# Fitting a helical minibinder to a methionine-rich surface

Methionine is greasy and flexible, and it offers a partner little in the way of directional bonding. This site on an SCP-2 sterol transfer family protein from a Gammaproteobacteria bacterium mixes several methionines with threonines, aromatic rings and positive charges. A binder has to cover the nonpolar surface without stranding polar groups away from water.

The target: MTELFSPEWMNAYKGSWNDQPKLTEPLAEINFSTSIGYGLLDEDKPRGVLVVENGKATFGGAYDNQEMNWDIRASSDLWDQWMKSPPNMTKIGMAYTMRKLQFKQGDFAAMLKDPRMAGPFIKSFETMATV

The starting binder: SKEVEELEEEFEEVIEELKKEIAGLIGTERYSYTQLIINVMQEAIEFEKKEVPEEEYKEALKNAIDLLKSFL

Predicted structure:
């Protein structure tokens, strides 16, 4: 098993992202382009980075001081839980209010206000569980 | 505690204000999605009131209030 957010895992996640039309199609319609860091709450830096261009992932690998639009952190227990049972919106909301899910960069509230982004956001966690 | 009661009151006030904001939008995606977010925050706060220490509950209330206000 590859370690979560390792460079190898992030590259595999890129593939899984691109194989999920419920991520790529709606995000392509809005020309969604961004860079996303993933990591743990207690670490200074994220562990992995995914770059998305017009809905498709074009890079998945190690964090190496890239600029990021999003920096998403959760406790290791929460990530383990979500890899076994992907979250719905309620579970994400609970994790957020308890600060077990944190956005070191990126405006979670602004993303939630746009259903065109919020749906794919949830699907992205479901997709992580397929890696 | 008095702080908890004030936060709980603020939480309910923000929800009421949001419901007023979207009342004319019944049948739209904005109405449905805002109502979903309200329900999610209510469920989370109910769970946390029962399951976490008071200091964590207060923080959860503050975070939920801030999130809901961003929808106004």
């Amino acid at each position: 098993m590859t370690e979560l957010f390792s460079p190898e895992w992030m590259n595999a996640y890129k593939g899984s992202w691109n194989d999920q039309p419920k991520l790529t199609e709606p995000l392509a319609e809005i020309n969604f382009s961004t860079s996303i860091g993933y990591g743990l709450l207690d670490e200074d830096k994220p562990r992995g980075v995914l770059v998305v261009e017009n809905g498709k992932a074009t890079f998945g690998g190690a964090y190496d001081n890239q600029e990021m639009n999003w920096d998403i952190r959760a406790s290791s227990d929460l990530w383990d839980q979500w890899m076994k049972s992907p979250p719905n919106m309620t579970k994400i909301g609970m994790a957020y209010t308890m600060r077990k899910l944190q956005f070191k960069q990126g405006d979670f509230a602004a993303m939630l206000k746009d259903p065109r982004m919020a749906g794919p956001f949830i699907k992205s966690f479901e997709t992580m569980a397929t890696v | 505690s008095k702080e908890v009661e004030e936060l709980e009151e603020e939480f309910e006030e923000v929800i009421e204000e949001l419901k007023k904001e979207i009342a004319g939008l019944i049948g739209t995606e904005r109405y449905s999605y805002t109502q979903l977010i309200i329900n999610v925050m209510q469920e989370a706060i109910e769970f946390e009131k029962k399951e976490v220490p008071e200091e964590e509950y207060k923080e959860a209330l503050k975070n939920a209030i801030d999130l809901l206000k961003s929808f106004l």

None of these binders has been made or assayed, so all structures and outcomes are computed.

The binder has 72 residues, and any higher residue number belongs to the target. Helices 2 and 3 of the binder face the site. Each mutant is built on, and compared with, the best design so far, called the parent sequence.

## Around the target's Met94 and Thr97

Q: The binder's Glu48, on helix 2, hydrogen-bonds to the target's Thr97 and lies against Met98. What does E48K do?

A: The charge reversal is computed to be unfavorable. No reliable binding mode emerges, perhaps because lysine cannot accept a hydrogen bond from threonine and offers a charged tip to methionine.

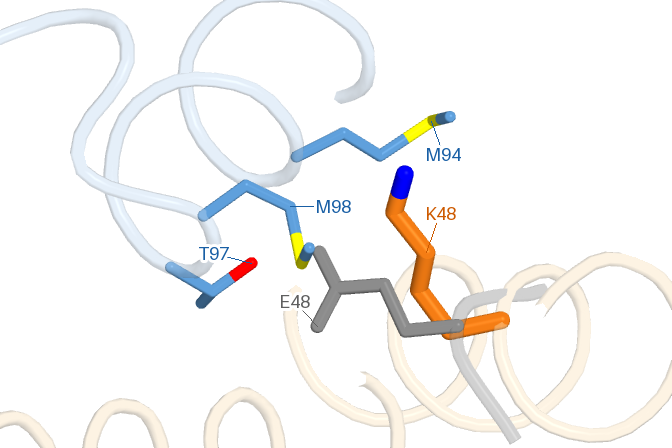
E48K beside Met94, Thr97 and Met98, with the old side chain gray, the new one orange and target residues blue. These views use one predicted model apiece and draw its polar contacts as dashes; the description keeps to bonds found in a majority of the models.

Q: Ala44, a turn earlier, touches Met94. How does A44H fare?

A: It is predicted to be strongly deleterious, and the binder's placement becomes uncertain. The ring probably needs more room than this spot allows.

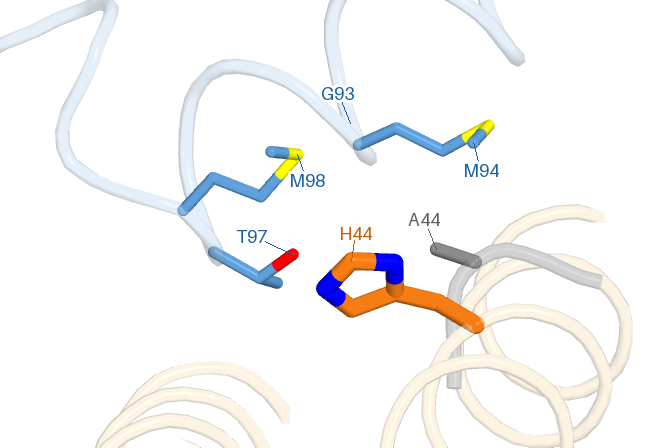
A44H with the target's Gly93, Met94, Thr97 and Met98.

Q: Glu13, on helix 1, has no lasting contact with the target. Does E13S matter?

A: It is predicted to be beneficial and joins the parent sequence. Serine makes no lasting contact either, so the contacts do not explain the gain.

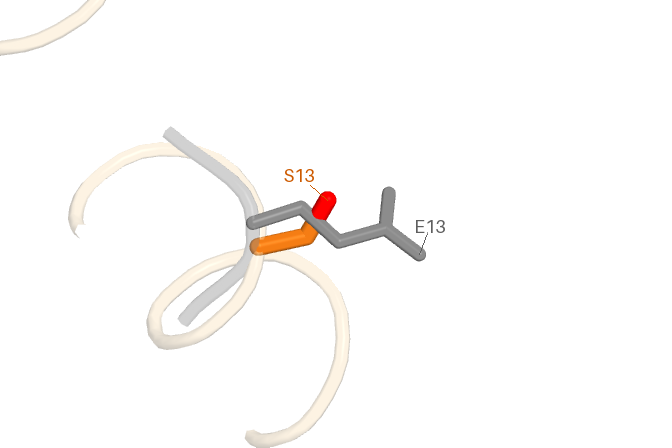
E13S, with no target residue near enough to show.

Q: With Ser13 in place, Glu48 still meets Thr97 and Met98. What does E48K do in this background?

A: The modelled interface deteriorates sharply. Docking is again unreliable, suggesting that lysine suits this neighborhood poorly.

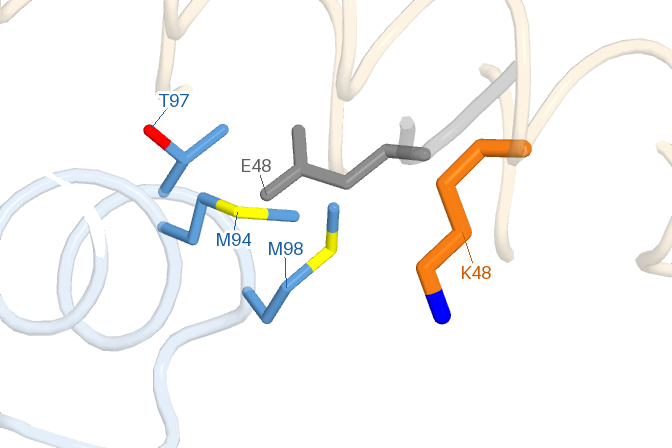
E48K with the target's Met94, Thr97 and Met98.

Q: Asn63, on helix 3, rests against Thr97 and hydrogen-bonds to its backbone. What follows from N63S?

A: This substitution is computed to be highly unfavorable, leaving no well-defined complex. Serine can also donate a hydrogen bond, but is probably too short to reach.

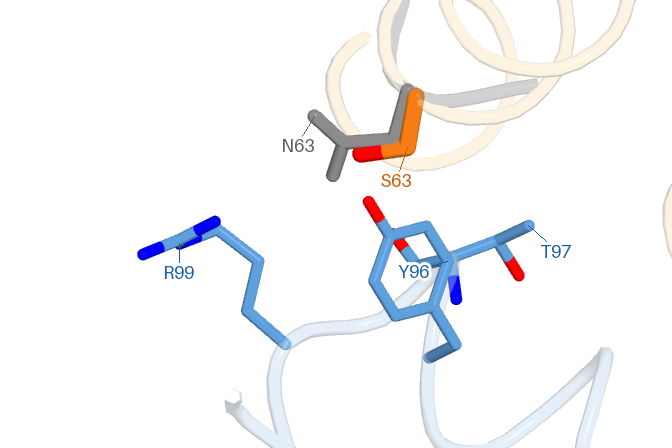
N63S overlaid on the parent's pose, near the target's Tyr96, Thr97 and Arg99.

## The Leu112 patch and the surrounding face

Q: Glu43 hydrogen-bonds to Thr90, Leu67 nestles among Tyr96, Phe108, Ala109 and Leu112, and Phe71 covers Leu112 and Lys113. What about E43Q/L67S/F71W?

A: The combination is predicted to be severely deleterious, and the binder cannot be placed with certainty. Removing leucine from a hydrophobic cluster is a plausible cause, although no substitution is isolated here.

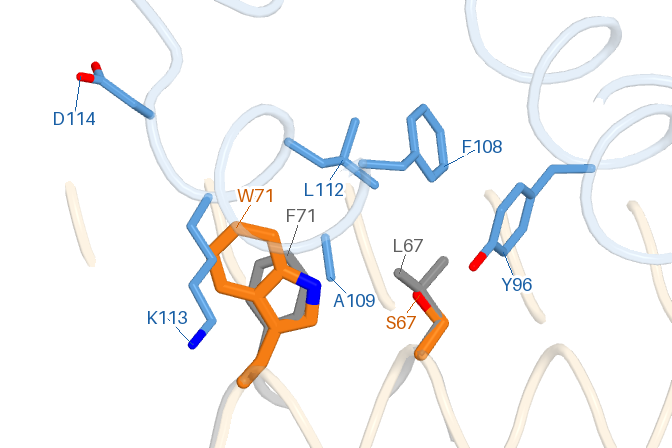
L67S/F71W overlaid on the parent's pose, with target residues including Tyr96, Phe108, Leu112 and Lys113.

Q: Ala60, on helix 3, sits against Thr97. How does A60Q turn out?

A: The modelled interface deteriorates greatly, with no dependable arrangement of the partners. A longer side chain may push helix 3 off the target.

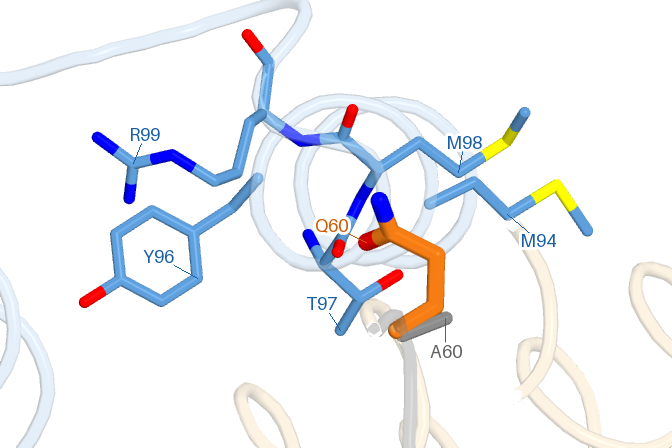
A60Q overlaid on the parent's pose, near the target's Met94 and Tyr96 through Arg99.

Q: Ile37, on helix 2, contacts Leu112. What is the effect of I37K?

A: It is computed to be very unfavorable. The binder docks differently, with Lys37 against Thr97, possibly because burying a charge beside Leu112 costs too much.

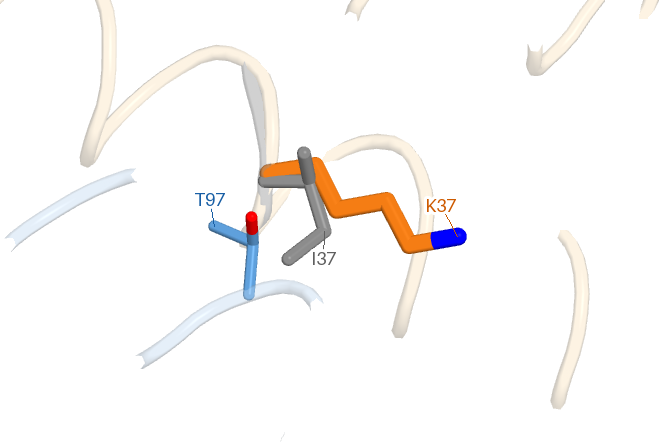
I37K near the target's Thr97, with the old binder overlaid on the new pose.

Q: Tyr33, also on helix 2, hydrogen-bonds to the Leu112 backbone and leans on Leu112, Lys113 and Pro115. What happens with Y33V?

A: The change is predicted to be neutral, and the parent sequence stands. Valine loses the hydrogen bond but still touches Lys113 and Pro115. A new contact between the binder's Glu56 and Met98 may compensate.

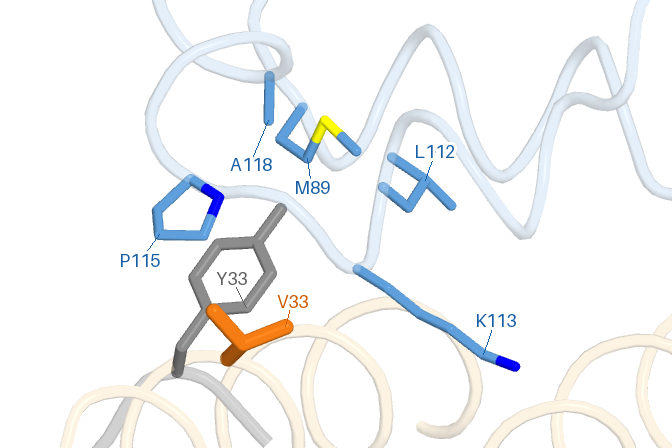
Y33V with target residues including Leu112, Lys113 and Pro115.

Q: Glu43 bonds to Thr90, the Ser70 backbone hydrogen-bonds to Lys113, and Phe71 lies over Leu112 and Lys113. How does E43D/S70K/F71Y compare?

A: This mutant is computed to be far less favorable, and its position on the target is unresolved. Aspartate may fall short of Thr90, or Lys70 may repel Lys113, but these effects cannot be separated.

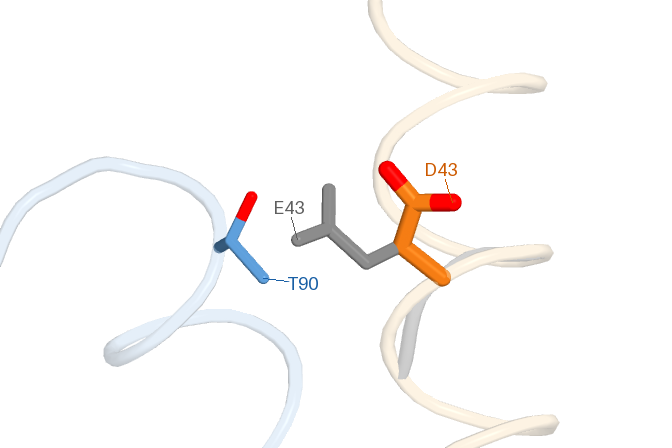
E43D overlaid on the parent's pose, beside the target's Thr90.

Q: Tyr33 still spans Leu112, Lys113 and Pro115. What does Y33H bring?

A: The modelled interface improves, and His33 is carried forward. It keeps the hydrogen bond to the Leu112 backbone and the contact with Pro115. Histidine may fit more easily than tyrosine while supplying a bond that valine cannot.

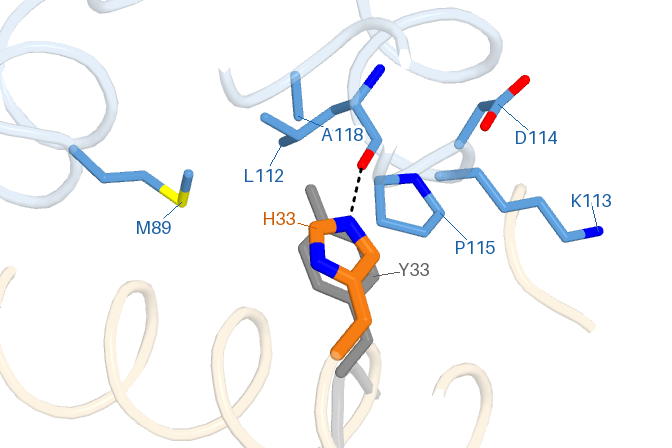
Y33H with the target's Met89, Leu112 through Pro115, and Ala118.

## Along helices 2 and 3

Q: Thr34, next to His33, makes no consistent target contact. Does T34I make a difference?

A: It is predicted to be deleterious. Ile34 does not engage the target either, but Leu36 loses touch with Met89, and Leu67 with Tyr96. This suggests an indirect shift in helix packing.

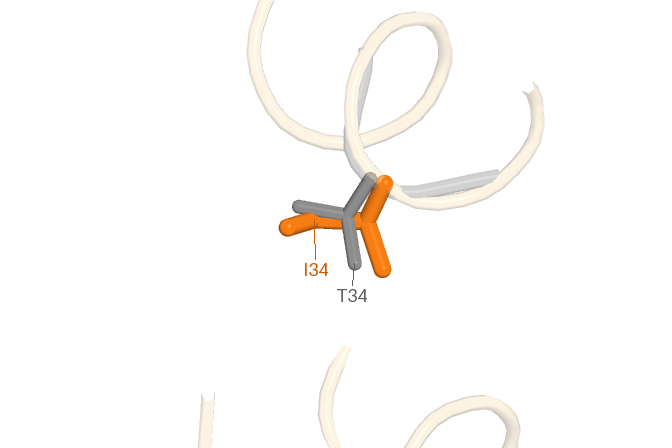
T34I, with no target residue within drawing range.

Q: Ala64, on helix 3, only grazes Thr97. What comes of A64V?

A: Valine is computed to be unfavorable. It makes fuller contact with Thr97, while the binder's Met41 parts from Gly93 and Thr97. Its branched side chain may crowd the interface.

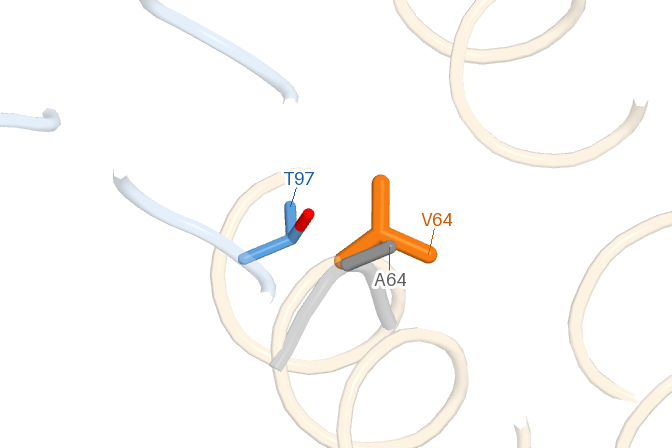
A64V beside the target's Thr97.

Q: And what about A64S, at the same alanine skimming Thr97?

A: Serine is predicted to be neutral and is not kept. It brushes Thr97 as alanine does. Met41 loses the same contacts here, so valine's bulk is a likelier reason for its penalty than that loss.

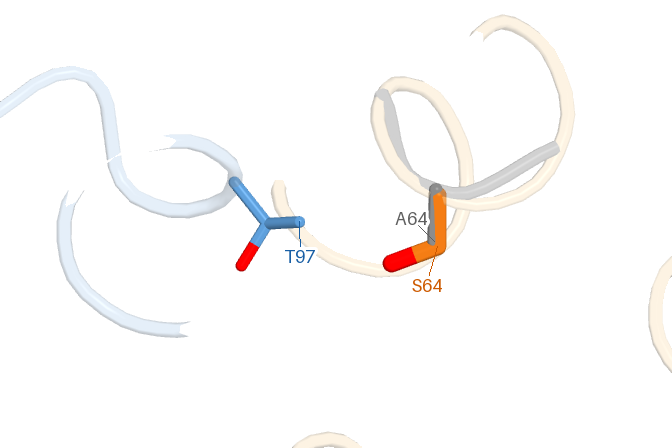
A64S beside the target's Thr97.

Q: Glu48 retains its hydrogen bond to Thr97 and its contact with Met98. How does E48L fare?

A: The substitution is computed to be favorable and enters the parent sequence. Leucine lies against both Met94 and Met98, although the hydrogen bond goes, as do Met41's contacts with Gly93 and Thr97. The methionines seem to prefer a nonpolar partner to either charge.

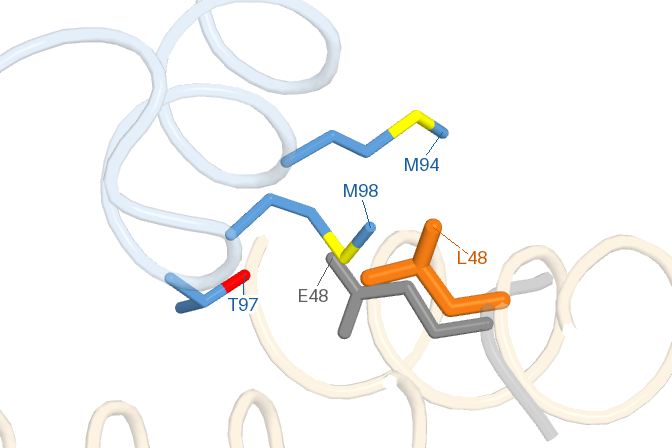
E48L with the target's Met94, Thr97 and Met98.

Q: Val40 meets Met89 and Thr90, Ala44 meets Met94, and Phe71 touches Leu112 and Lys113, its backbone hydrogen-bonding to the latter. What does V40Y/A44M/F71Y do?

A: The modelled interface deteriorates badly. Met44 reaches Gly93, Met94 and Thr97, but Tyr40 keeps only Met89 and Tyr71 only Lys113. Leu36 and Ile37 separate from Met89, and Leu67 from Tyr96. Together, the larger side chains may wedge the surfaces apart.

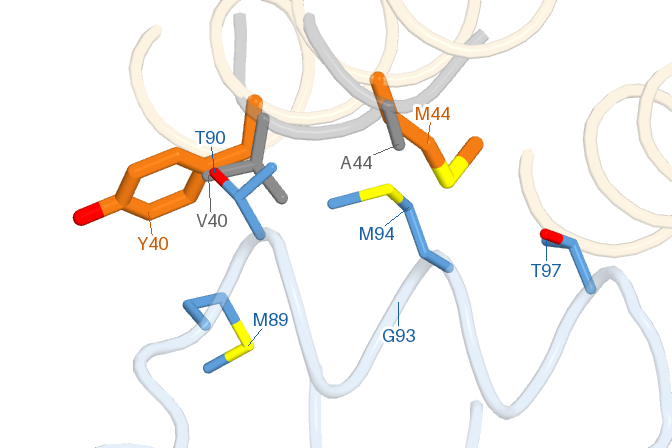
V40Y/A44M with the target's Met89, Thr90, Gly93, Met94 and Thr97.

Q: Ala60 remains against Thr97. What is the result of A60E?

A: Glutamate is predicted to be highly deleterious, yielding no trustworthy binding mode. Since uncharged glutamine fares similarly, size is probably the shared problem.

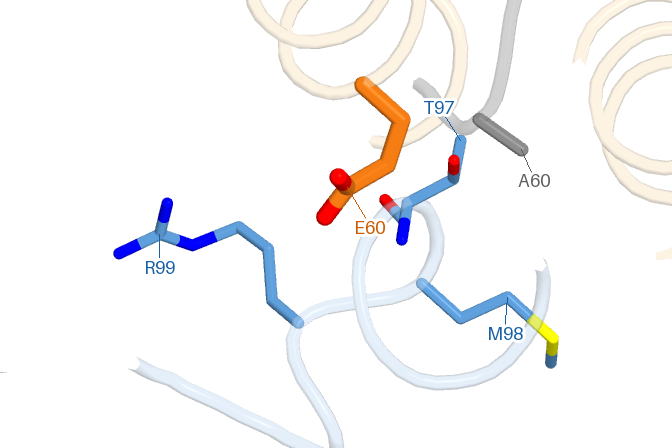
A60E with the target's Thr97, Met98 and Arg99.

Q: Leu36 contacts Met89, Phe47 contacts Met94, and Ser70 now just brushes Ala109 and Lys113. How does L36Y/F47I/S70E turn out?

A: The set is predicted to be beneficial, and all three substitutions are kept. Tyr36 and Ile47 hold the same methionines, and Glu70 settles against Ala109, though Ile37 leaves Met89 and Val40 leaves Thr90. A negative charge may suit the vicinity of Lys113, but no single substitution can take the credit.

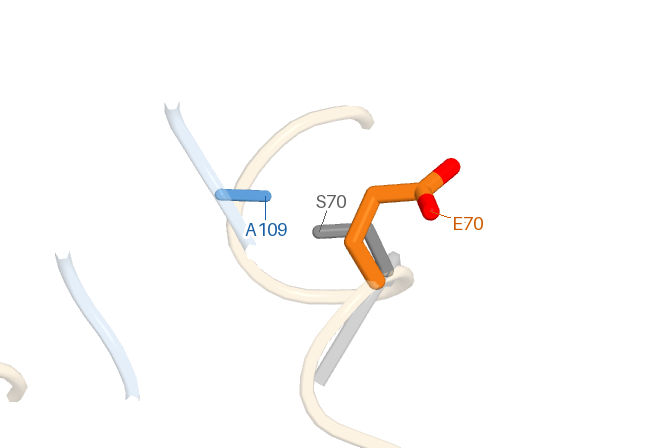
S70E beside the target's Ala109.

## The whole interface

The best design carries E13S/Y33H/L36Y/F47I/E48L/S70E. It is computed to be far more favorable than the start, and its interface is modelled with confidence.

The final binder: SKEVEELEEEFESVIEELKKEIAGLIGTERYSHTQYIINVMQEAIEILKKEVPEEEYKEALKNAIDLLKEFL

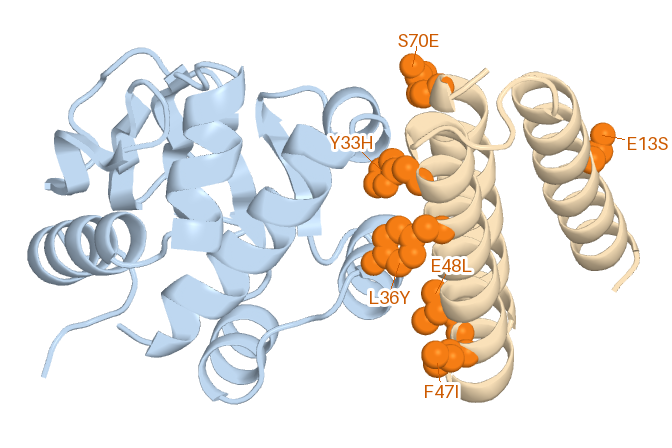
The final complex, with the target pale blue, the binder pale orange and the substituted side chains as orange spheres.

The predictions favor hydrophobic cover for the target's methionines: the binder's Tyr36 and Val40 on Met89, Ile47 on Met94, and Leu48 across Met94 and Met98. Ile37, Leu67 and Phe71 give similar cover around Leu112.

The favored polar residues have the reach to make specific hydrogen bonds. His33 and Asn63 meet the backbones of Leu112 and Thr97, and Glu43 meets Thr90, though its contribution is never isolated. Near Met94 and Thr97, the predictions favor small side chains: alanine at binder positions 44 and 60, and alanine or serine at 64.

They disfavor extra bulk at those three positions, lysine at 37 or 48, isoleucine at 34, and shortening Asn63 to serine.